User: The target is CbuK_0265, a UPF0102 protein from Coxiella burnetii, and the binder is an antibody Fv.

Target: MFSLTQKIGFNAEKTACRYLQKQGLSFITKNFRYKQGEIDLIMSDQSILVFIEVRYRRFSDFIHPVATVTPLKQRRLIKTELHYLQKHRLLDKISCRFDIVGITADRQITWIKNAIEVEY

Starting design: VH: QVQLQQSGPRLVRPSQTLSLTCAISGDSVSSTSYSWSWIRQSPSRGLEWLGRTYYDDEWENEYAVSVKSRITVNPDTSRNQFTLQLNSVTPEDTALYYCARADNDLGPHAFAYWGQGTLVTVSS VL: QSALTQPASVSGSPGQSITISCTGTSSDLRNPLTLTWYQQHPDKAPKVLLYYGSVRASGVSSRFSGSKSGNTASLTISGLQAEDQADYHCSSVNSNQQLVFGGGTKLTVL

Predicted structure:
């Protein structure tokens, strides 16, 4: 749970989604869960299914957003992604990638494509 | 089992407001798992998505560019329904109007549940 | 005029395979994972056949399949049956985030 509350109208996931839509991606679903993992956003970029982790940081600093996702968190995300592909019969049929979108309190956005390497 | 039941007038005069209601049973209009759309169908233009409403921390609306200056889609949580208002109608708004639900599992682009349809004629 | 172009009609005989096309600009089919196909029988609402471009909805026969090449998406119905006689619609989300439909295709089974 991020420290910014929805009562002030800020929502990091909505902000990321709208940013990515302006970049040409289309919304598919959000908050997809499997066991202990959750994927914040699933979107499409052309024929690529894009799984997205949204990271909110209170301060703009030089820490790369990928560094904020632990190895345990990465494994949970990959397992959750695999389950999504299996559920929709897309495994081995579609190109996919896992991106990270970092957002700071001043609304600066860092979009890192292919931020998490997925091996099946 | 979810059902979408439409109601509203079948004849509207030009320049008036077309108002339709879609009553929901089996689910809540405020469920975060769904979005609620109006779609119309005419012989000349086929199917047209008009707009939607959904709850995501607050109520959100999205409208088709072709009608966004004239359309309002509103939820009514107390009656578990949602409505269409289309202002300043012309005969070109004559169509079969559907309400429809999109599920998170199919995304907001695919409509698995539809109302029965309401043929609305706009004529003087 | 529809953003996505479909043939107005196609026909086939029982047991044949037929293909219904859905063509747009690169902007119209920017994100083909938003592509959905519907079947609509007379006096009924549309029914989802395929979503995510080619994934069959629950209960949809394996005779229905989807593909895309360039700016053309295709619905293929193999082993054509009398009950397949219906209207077929494609839809997608374009680069302006607008949900658009094709003009529809009437399939006649001879």
């Amino acid at each position: 749970m991020f420290s910014l509350t929805q009562k002030i109208g800020f929502n990091a996931e909505k902000t990321a989604c709208r940013y990515l839509q302006k970049q040409g991606l289309s919304f598919i679903t959000k908050n997809f869960r499997y066991k202990q993992g959750e994927i914040d956003l699933i979107m499409s970029d052309q024929s690529i299914l894009v799984f997205i982790e949204v990271r909110y940081r209170r301060f703009s600093d030089f820490i790369h957003p990928v560094a904020t996702v632990t190895p345990l968190k990465q494994r949970r995300l990959i397992k959750t992604e695999l389950h999504y592909l299996q559920k929709h019969r897309l495994l081995d049929k579609i190109s996919c990638r896992f991106d990270i979108v970092g957002i700071t309190a001043d609304r600066q956005i860092t979009w890192i494509k292919n931020a998490i390497e997925v091996e099946y | 089992q979810v059902q979408l039941q439409q109601s509203g007038p079948r004849l509207v005069r030009p320049s008036q407001t077309l108002s339709l209601t879609c009553a929901i049973s089996g689910d809540s209009v405020s469920s975060t798992s769904y979005s609620w759309s109006w779609i119309r169908q005419s012989p000349s233009r086929g199917l047209e998505w008009l707009g939607r409403t959904y709850y995501d921390d607050e109520w959100e609306n999205e409208y088709a560019v072709s009608v966004k200056s004239r359309i309002t889609v509103n939820p009514d949580t107390s009656r578990n329904q949602f409505t269409l208002q289309l202002n300043s109608v012309t005969p070109e708004d004559t169509a079969l109007y559907y309400c429809a639900r999109a599920d998170n599992d199919l995304g907001p682009h695919a409509f698995a549940y539809w109302g029965q349809g309401t043929l609305v004629t706009v004529s003087s | 005029q529809s953003a996505l172009t479909q043939p107005a009609s196609v026909s086939g005989s029982p047991g044949q395979s037929i293909t219904i096309s859905c063509t747009g600009t690169s902007s119209d089919l920017r994100n083909p994972l938003t592509l959905t196909w519907y079947q609509q029988h007379p006096d009924k609402a549309p029914k989802v056949l395929l979503y995510y471009g080619s994934v069959r909805a629950s209960g949809v026969s394996s005779r229905f399949s989807g593909s895309k090449s360039g700016n053309t998406a295709s619905l293929t119905i193999s082993g054509l049956q009398a009950e397949d006689q219906a209207d077929y619609h494609c839809s997608s989300v374009n680069s302006n985030q607008q949900l658009v439909f094709g003009g529809g295709t009437k399939l006649t089974v001879l």

Where does the antibody sit?

Expert: It covers target strands carrying S26, I28, S44 and L49, nearby loops with Q46, L90 and I94, and helix residues including K14 and H88. The structures and binding effects here come from a model, so experiments might disagree. Antibody residues are prefixed H: (heavy) or L: (light), target residues have no prefix, and numbering is sequential along each chain.

User: What does L:T34L do?

Expert: L:T34, in CDR-L1, only grazes S26, I28 and S44. With leucine, computed binding goes down, so the starting design stays. L:L34 rests against S26 and the heavy chain gains contacts, but L:N31 loses its hydrogen bond to the G24 backbone. The larger side chain may disturb the loop in this setting.

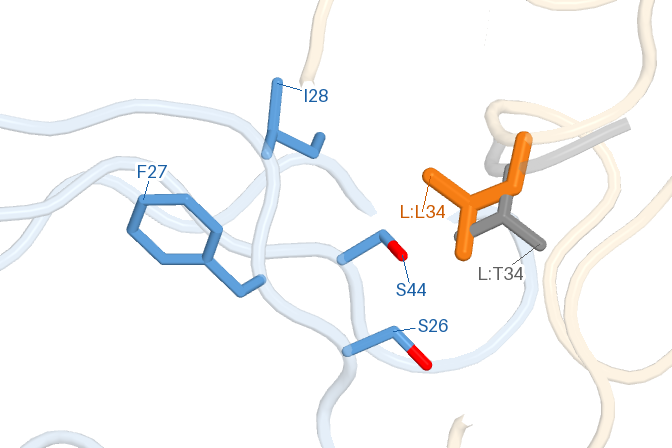
L:T34L beside S26, I28 and S44, with the old side chain gray, the new one orange and target residues blue. Dashes in these pictures mark polar contacts in a single prediction; the discussion ignores those that don't recur across predictions.

User: What about H:D56Y+H:E58D+L:Y51F?

Expert: In CDR-H2, H:D56 forms salt bridges with K14 and K30, while H:E58 brushes K14. Framework residue L:Y51 lies against H88 and hydrogen-bonds to it. The combination is predicted to be harmful and is dropped. No reliable pose emerges. Losing the aspartate's charge or the tyrosine's hydroxyl could be responsible, but the mutations cannot be separated.

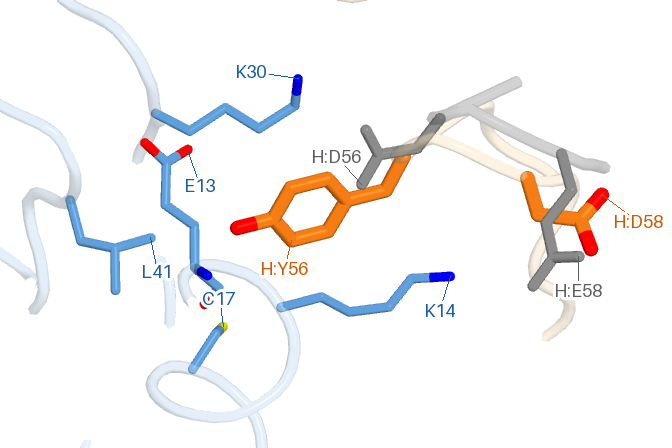
H:D56Y+H:E58D near K14 and K30.

User: And L:L33W?

Expert: L:L33, in CDR-L1, nestles against S44, L49 and I94. Computed binding goes down sharply, so leucine stays. The variant cannot be placed with confidence; tryptophan is probably too bulky for this largely nonpolar patch.

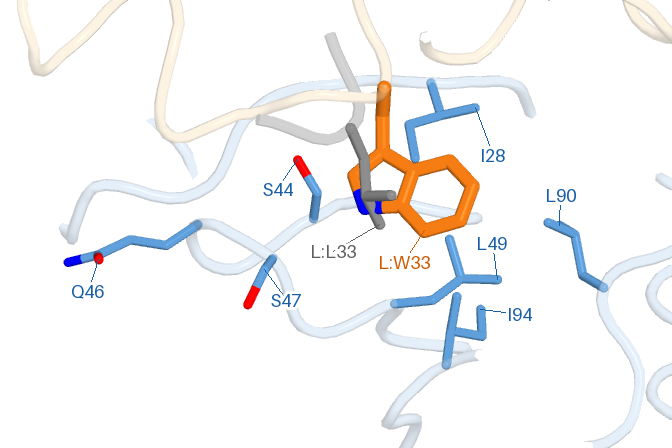
L:L33W with S44, L49 and I94.

User: How does H:G107V+L:P32V+L:L33Q fare?

Expert: H:G107, in CDR-H3, lightly touches I28, L:P32 rests on Q46 and S47, and L:L33 occupies the patch just described. This step is predicted to be very harmful and is discarded. Its contacts are uncertain. A polar glutamine may suit L49 and I94 poorly, though replacing glycine or proline could also reshape the loops.

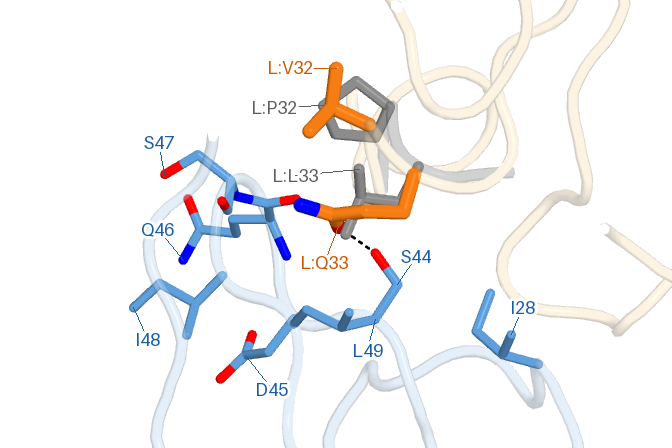
L:P32V+L:L33Q near S44, Q46, S47 and L49.

User: What happens with H:G107F alone?

Expert: The glycine makes only that glancing contact with I28. Phenylalanine sends computed binding far down and is not kept. There is no dependable pose to inspect, but the loop may lack room for a ring, or need a backbone shape that glycine adopts easily.

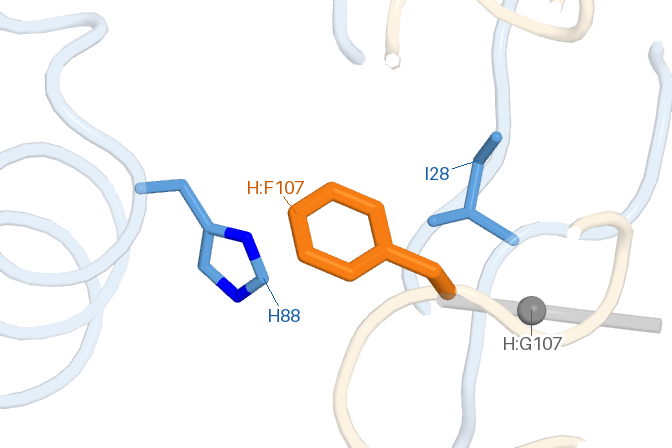
H:G107F with I28 and H88.

User: And L:Q97F?

Expert: L:Q97, in CDR-L3, leans on Q21 and hydrogen-bonds to the L25 backbone. The mutation is predicted to be harmless, but offers no clear gain and is left out. The ring keeps the Q21 contact without the hydrogen bond. Elsewhere, CDR-H3 gains contacts with F32, Y84 and H88 while H:D56 leaves K14, so the changes may cancel.

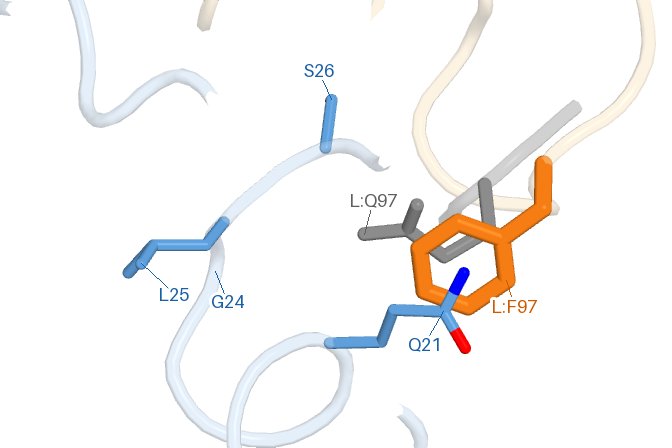
L:Q97F beside Q21 and L25.

User: What does L:L33K do?

Expert: It replaces the leucine lying against S44, L49 and I94. Computed binding goes down steeply, and leucine is retained. No trustworthy pose results, but burying a charge there is probably costly. Together with the tryptophan result, this suggests that both size and nonpolar character matter.

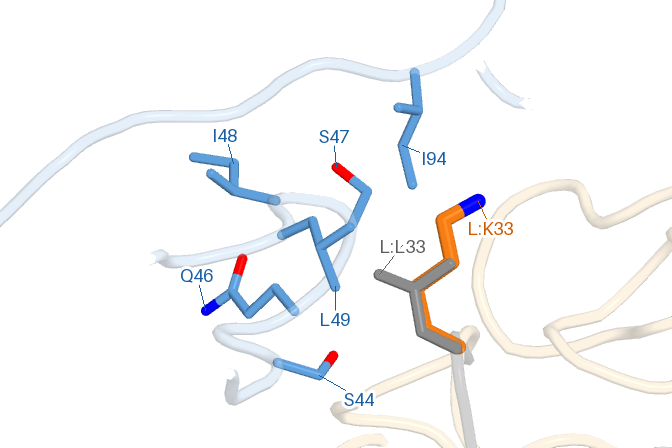
L:L33K near S44, L49 and I94.

User: How about H:H109F?

Expert: H:H109, in CDR-H3, hydrogen-bonds to the F27 backbone. Computed binding holds about level, so the starting design remains the best design so far. Phenylalanine lies against F27 instead, H:E58 gains a salt bridge to K14, and the H:D105 backbone hydrogen-bonds to H88. These gains plausibly offset the lost bond.

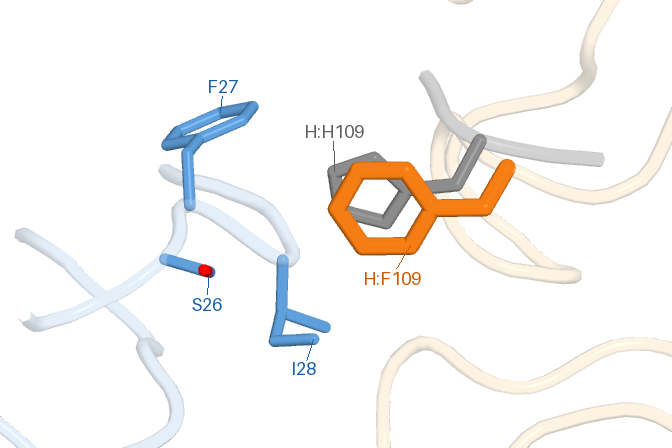
H:H109F beside S26, F27 and I28.

User: What comes of H:A110L+L:R30G+L:P32L?

Expert: H:A110, in CDR-H3, has no lasting target contact. In CDR-L1, L:R30 forms a salt bridge with D45 and touches Q46, while L:P32 rests on Q46 and S47. Computed binding goes up, making this the best design so far.

The pose shifts. L:L32 contacts S47 and makes a backbone-to-backbone hydrogen bond with Q46, L:G30 merely skims Q46, and H:L110 still has no stable partner. H:D105 gains contacts with F32, Y84 and H88, while H:D56 leaves K14. Unlike proline, leucine has a backbone NH to donate, which may help CDR-L1 settle against the target loop, but no single mutation can take the credit.

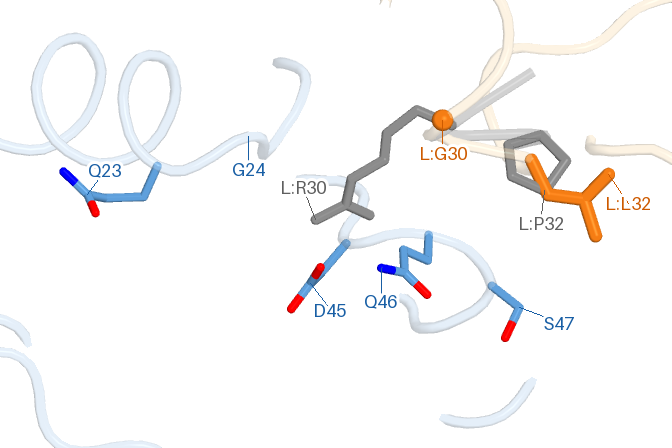
L:R30G+L:P32L near D45, Q46 and S47.

User: And H:D103L on that design?

Expert: H:D103, in CDR-H3, only just reaches H88. Leucine is predicted to be very harmful and is rejected. The variant has no reliable pose, and so faint a contact does not explain the loss. The aspartate might support the loop's own shape.

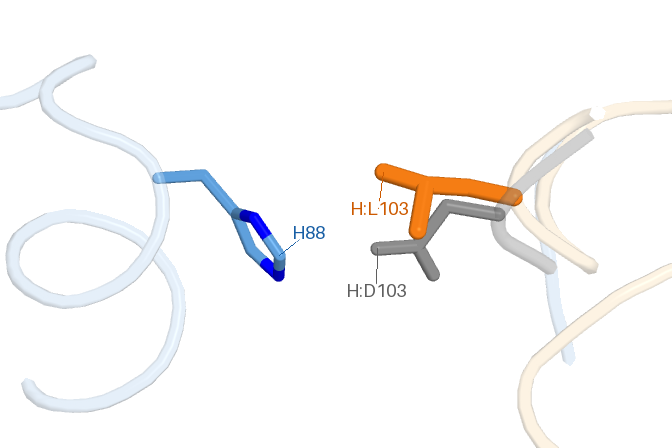
H:D103L near H88, with the variant overlaid on the earlier design's pose.

User: What does L:T34L do in this background?

Expert: Here L:T34 brushes only S26. The mutation is predicted to be helpful and joins the best design so far. L:L34 now sits against I28 and S44, and H:D56, H:E58 and H:E60 gain hydrogen bonds to the target's N-terminal stretch at S3, T5 and L4, respectively. CDR-L1 gives up contacts with G24, S47 and I48. The same mutation lowers computed binding in the starting design, so the shifted pose probably gives leucine a better fit against nonpolar I28.

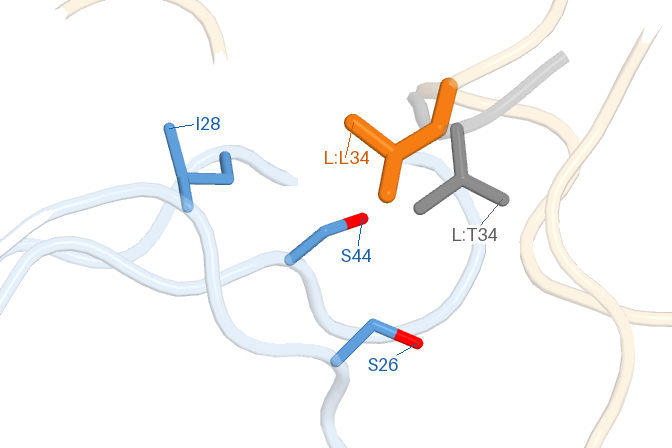
L:T34L with S26, I28 and S44.

User: How about L:Y52H?

Expert: L:Y52, in CDR-L2, rests on L90. Histidine brings computed binding a long way down, so tyrosine stays. L:H52 still touches L90, and CDR-L1 picks up G24 and S26, but the CDR-H2 hydrogen bonds to S3, L4 and T5 disappear. The local contacts explain little; perhaps the smaller, more polar ring changes how the whole antibody sits.

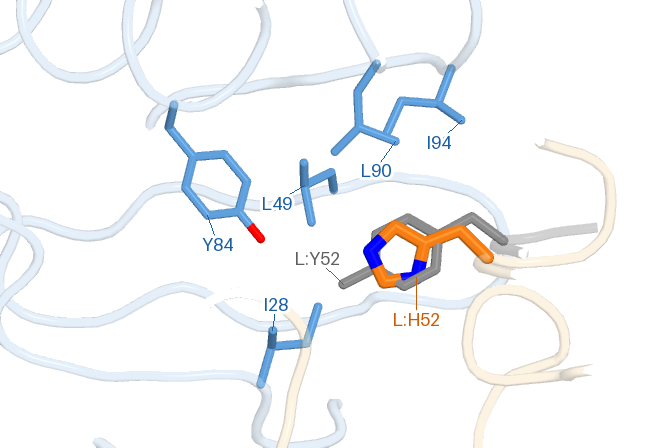
L:Y52H near I28, Y84 and L90.

User: And H:Y54V+H:E58F+H:G107A?

Expert: In CDR-H2, H:Y54 lies against M1 and hydrogen-bonds to its backbone, while H:E58 touches L4 and hydrogen-bonds to T5. H:G107 grazes I28. The step is predicted to be strongly harmful and is set aside. Neither H:V54 nor H:F58 holds a target contact, and H:A107 still only grazes I28. Hydrogen bonds to S3, L4 and H88 also go, although L:Y52 gains I94. Loosening the hold on the N-terminus is a plausible cause, but losing the glycine may contribute.

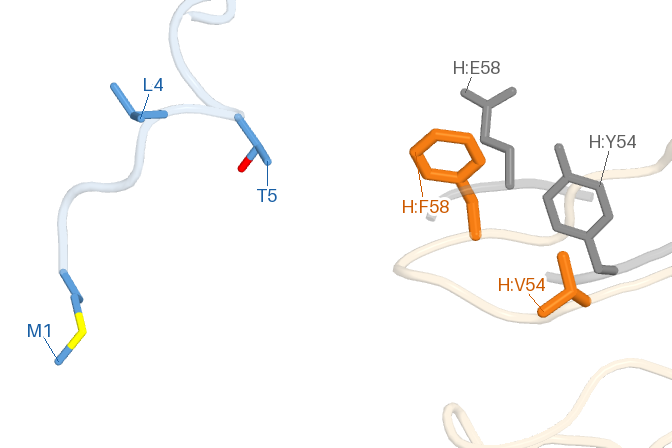
H:Y54V+H:E58F with M1, L4 and T5.

User: What does L:N31R do?

Expert: L:N31, in CDR-L1, hydrogen-bonds to the backbone and side chain of S44 and sits against S44 and Q46. Computed binding is essentially unchanged, and asparagine stays. Arginine only brushes Q46, so the contacts do not explain this tolerance; the lost bonds may contribute little overall.

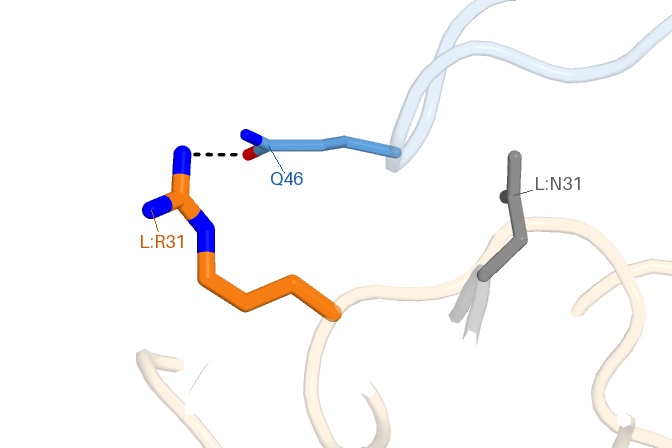
L:N31R near Q46, with the old binder overlaid on the new pose.

User: Which design is best overall?

Expert: The one carrying H:A110L+L:R30G+L:P32L+L:T34L. Its predicted binding is far better than the starting design's, with moderate confidence in the modelled interface.

Final design: VH: QVQLQQSGPRLVRPSQTLSLTCAISGDSVSSTSYSWSWIRQSPSRGLEWLGRTYYDDEWENEYAVSVKSRITVNPDTSRNQFTLQLNSVTPEDTALYYCARADNDLGPHLFAYWGQGTLVTVSS VL: QSALTQPASVSGSPGQSITISCTGTSSDLGNLLLLTWYQQHPDKAPKVLLYYGSVRASGVSSRFSGSKSGNTASLTISGLQAEDQADYHCSSVNSNQQLVFGGGTKLTVL

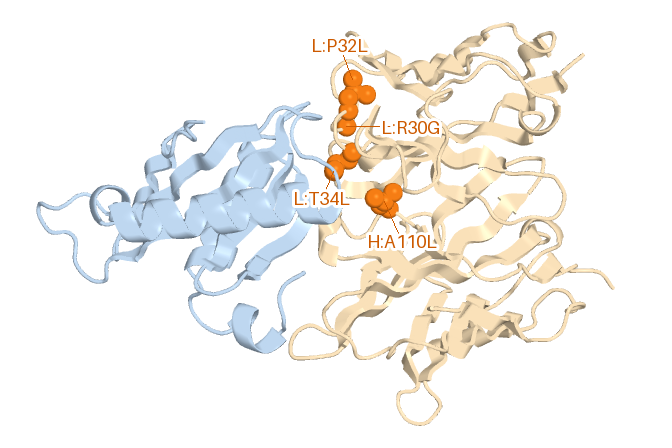
The whole final complex, with the target pale blue, the binder pale orange and side chains that differ from the start as orange spheres.

User: What does this target want from a binder?

Expert: The predictions favor medium-sized nonpolar side chains on its strands: L:L33 against S44, L49 and I94, and L:L34 against I28 and S44, the latter helpful only after H:A110L+L:R30G+L:P32L. Beside them, the CDR-L1 backbone pairs with Q46, and L:Y51, L:Y52 and L:V55 cover L90.

On the heavy chain, the favored design matches acids to target lysines: H:D105 with K87, H:D56 with K30 and H:E60 with K7. H:D105 and H:L106 also meet H88, while H:Y54 and H:E58 supply hydrogen bonds to the N-terminal stretch, though none of these is tested alone.

The predictions tolerate L:N31R, L:Q97F and H:H109F without rewarding them. They argue against a bulky or charged replacement for L:L33, histidine at L:Y52, phenylalanine at H:G107 and leucine at H:D103. They favor keeping that glycine and aspartate, even though both scarcely meet the target.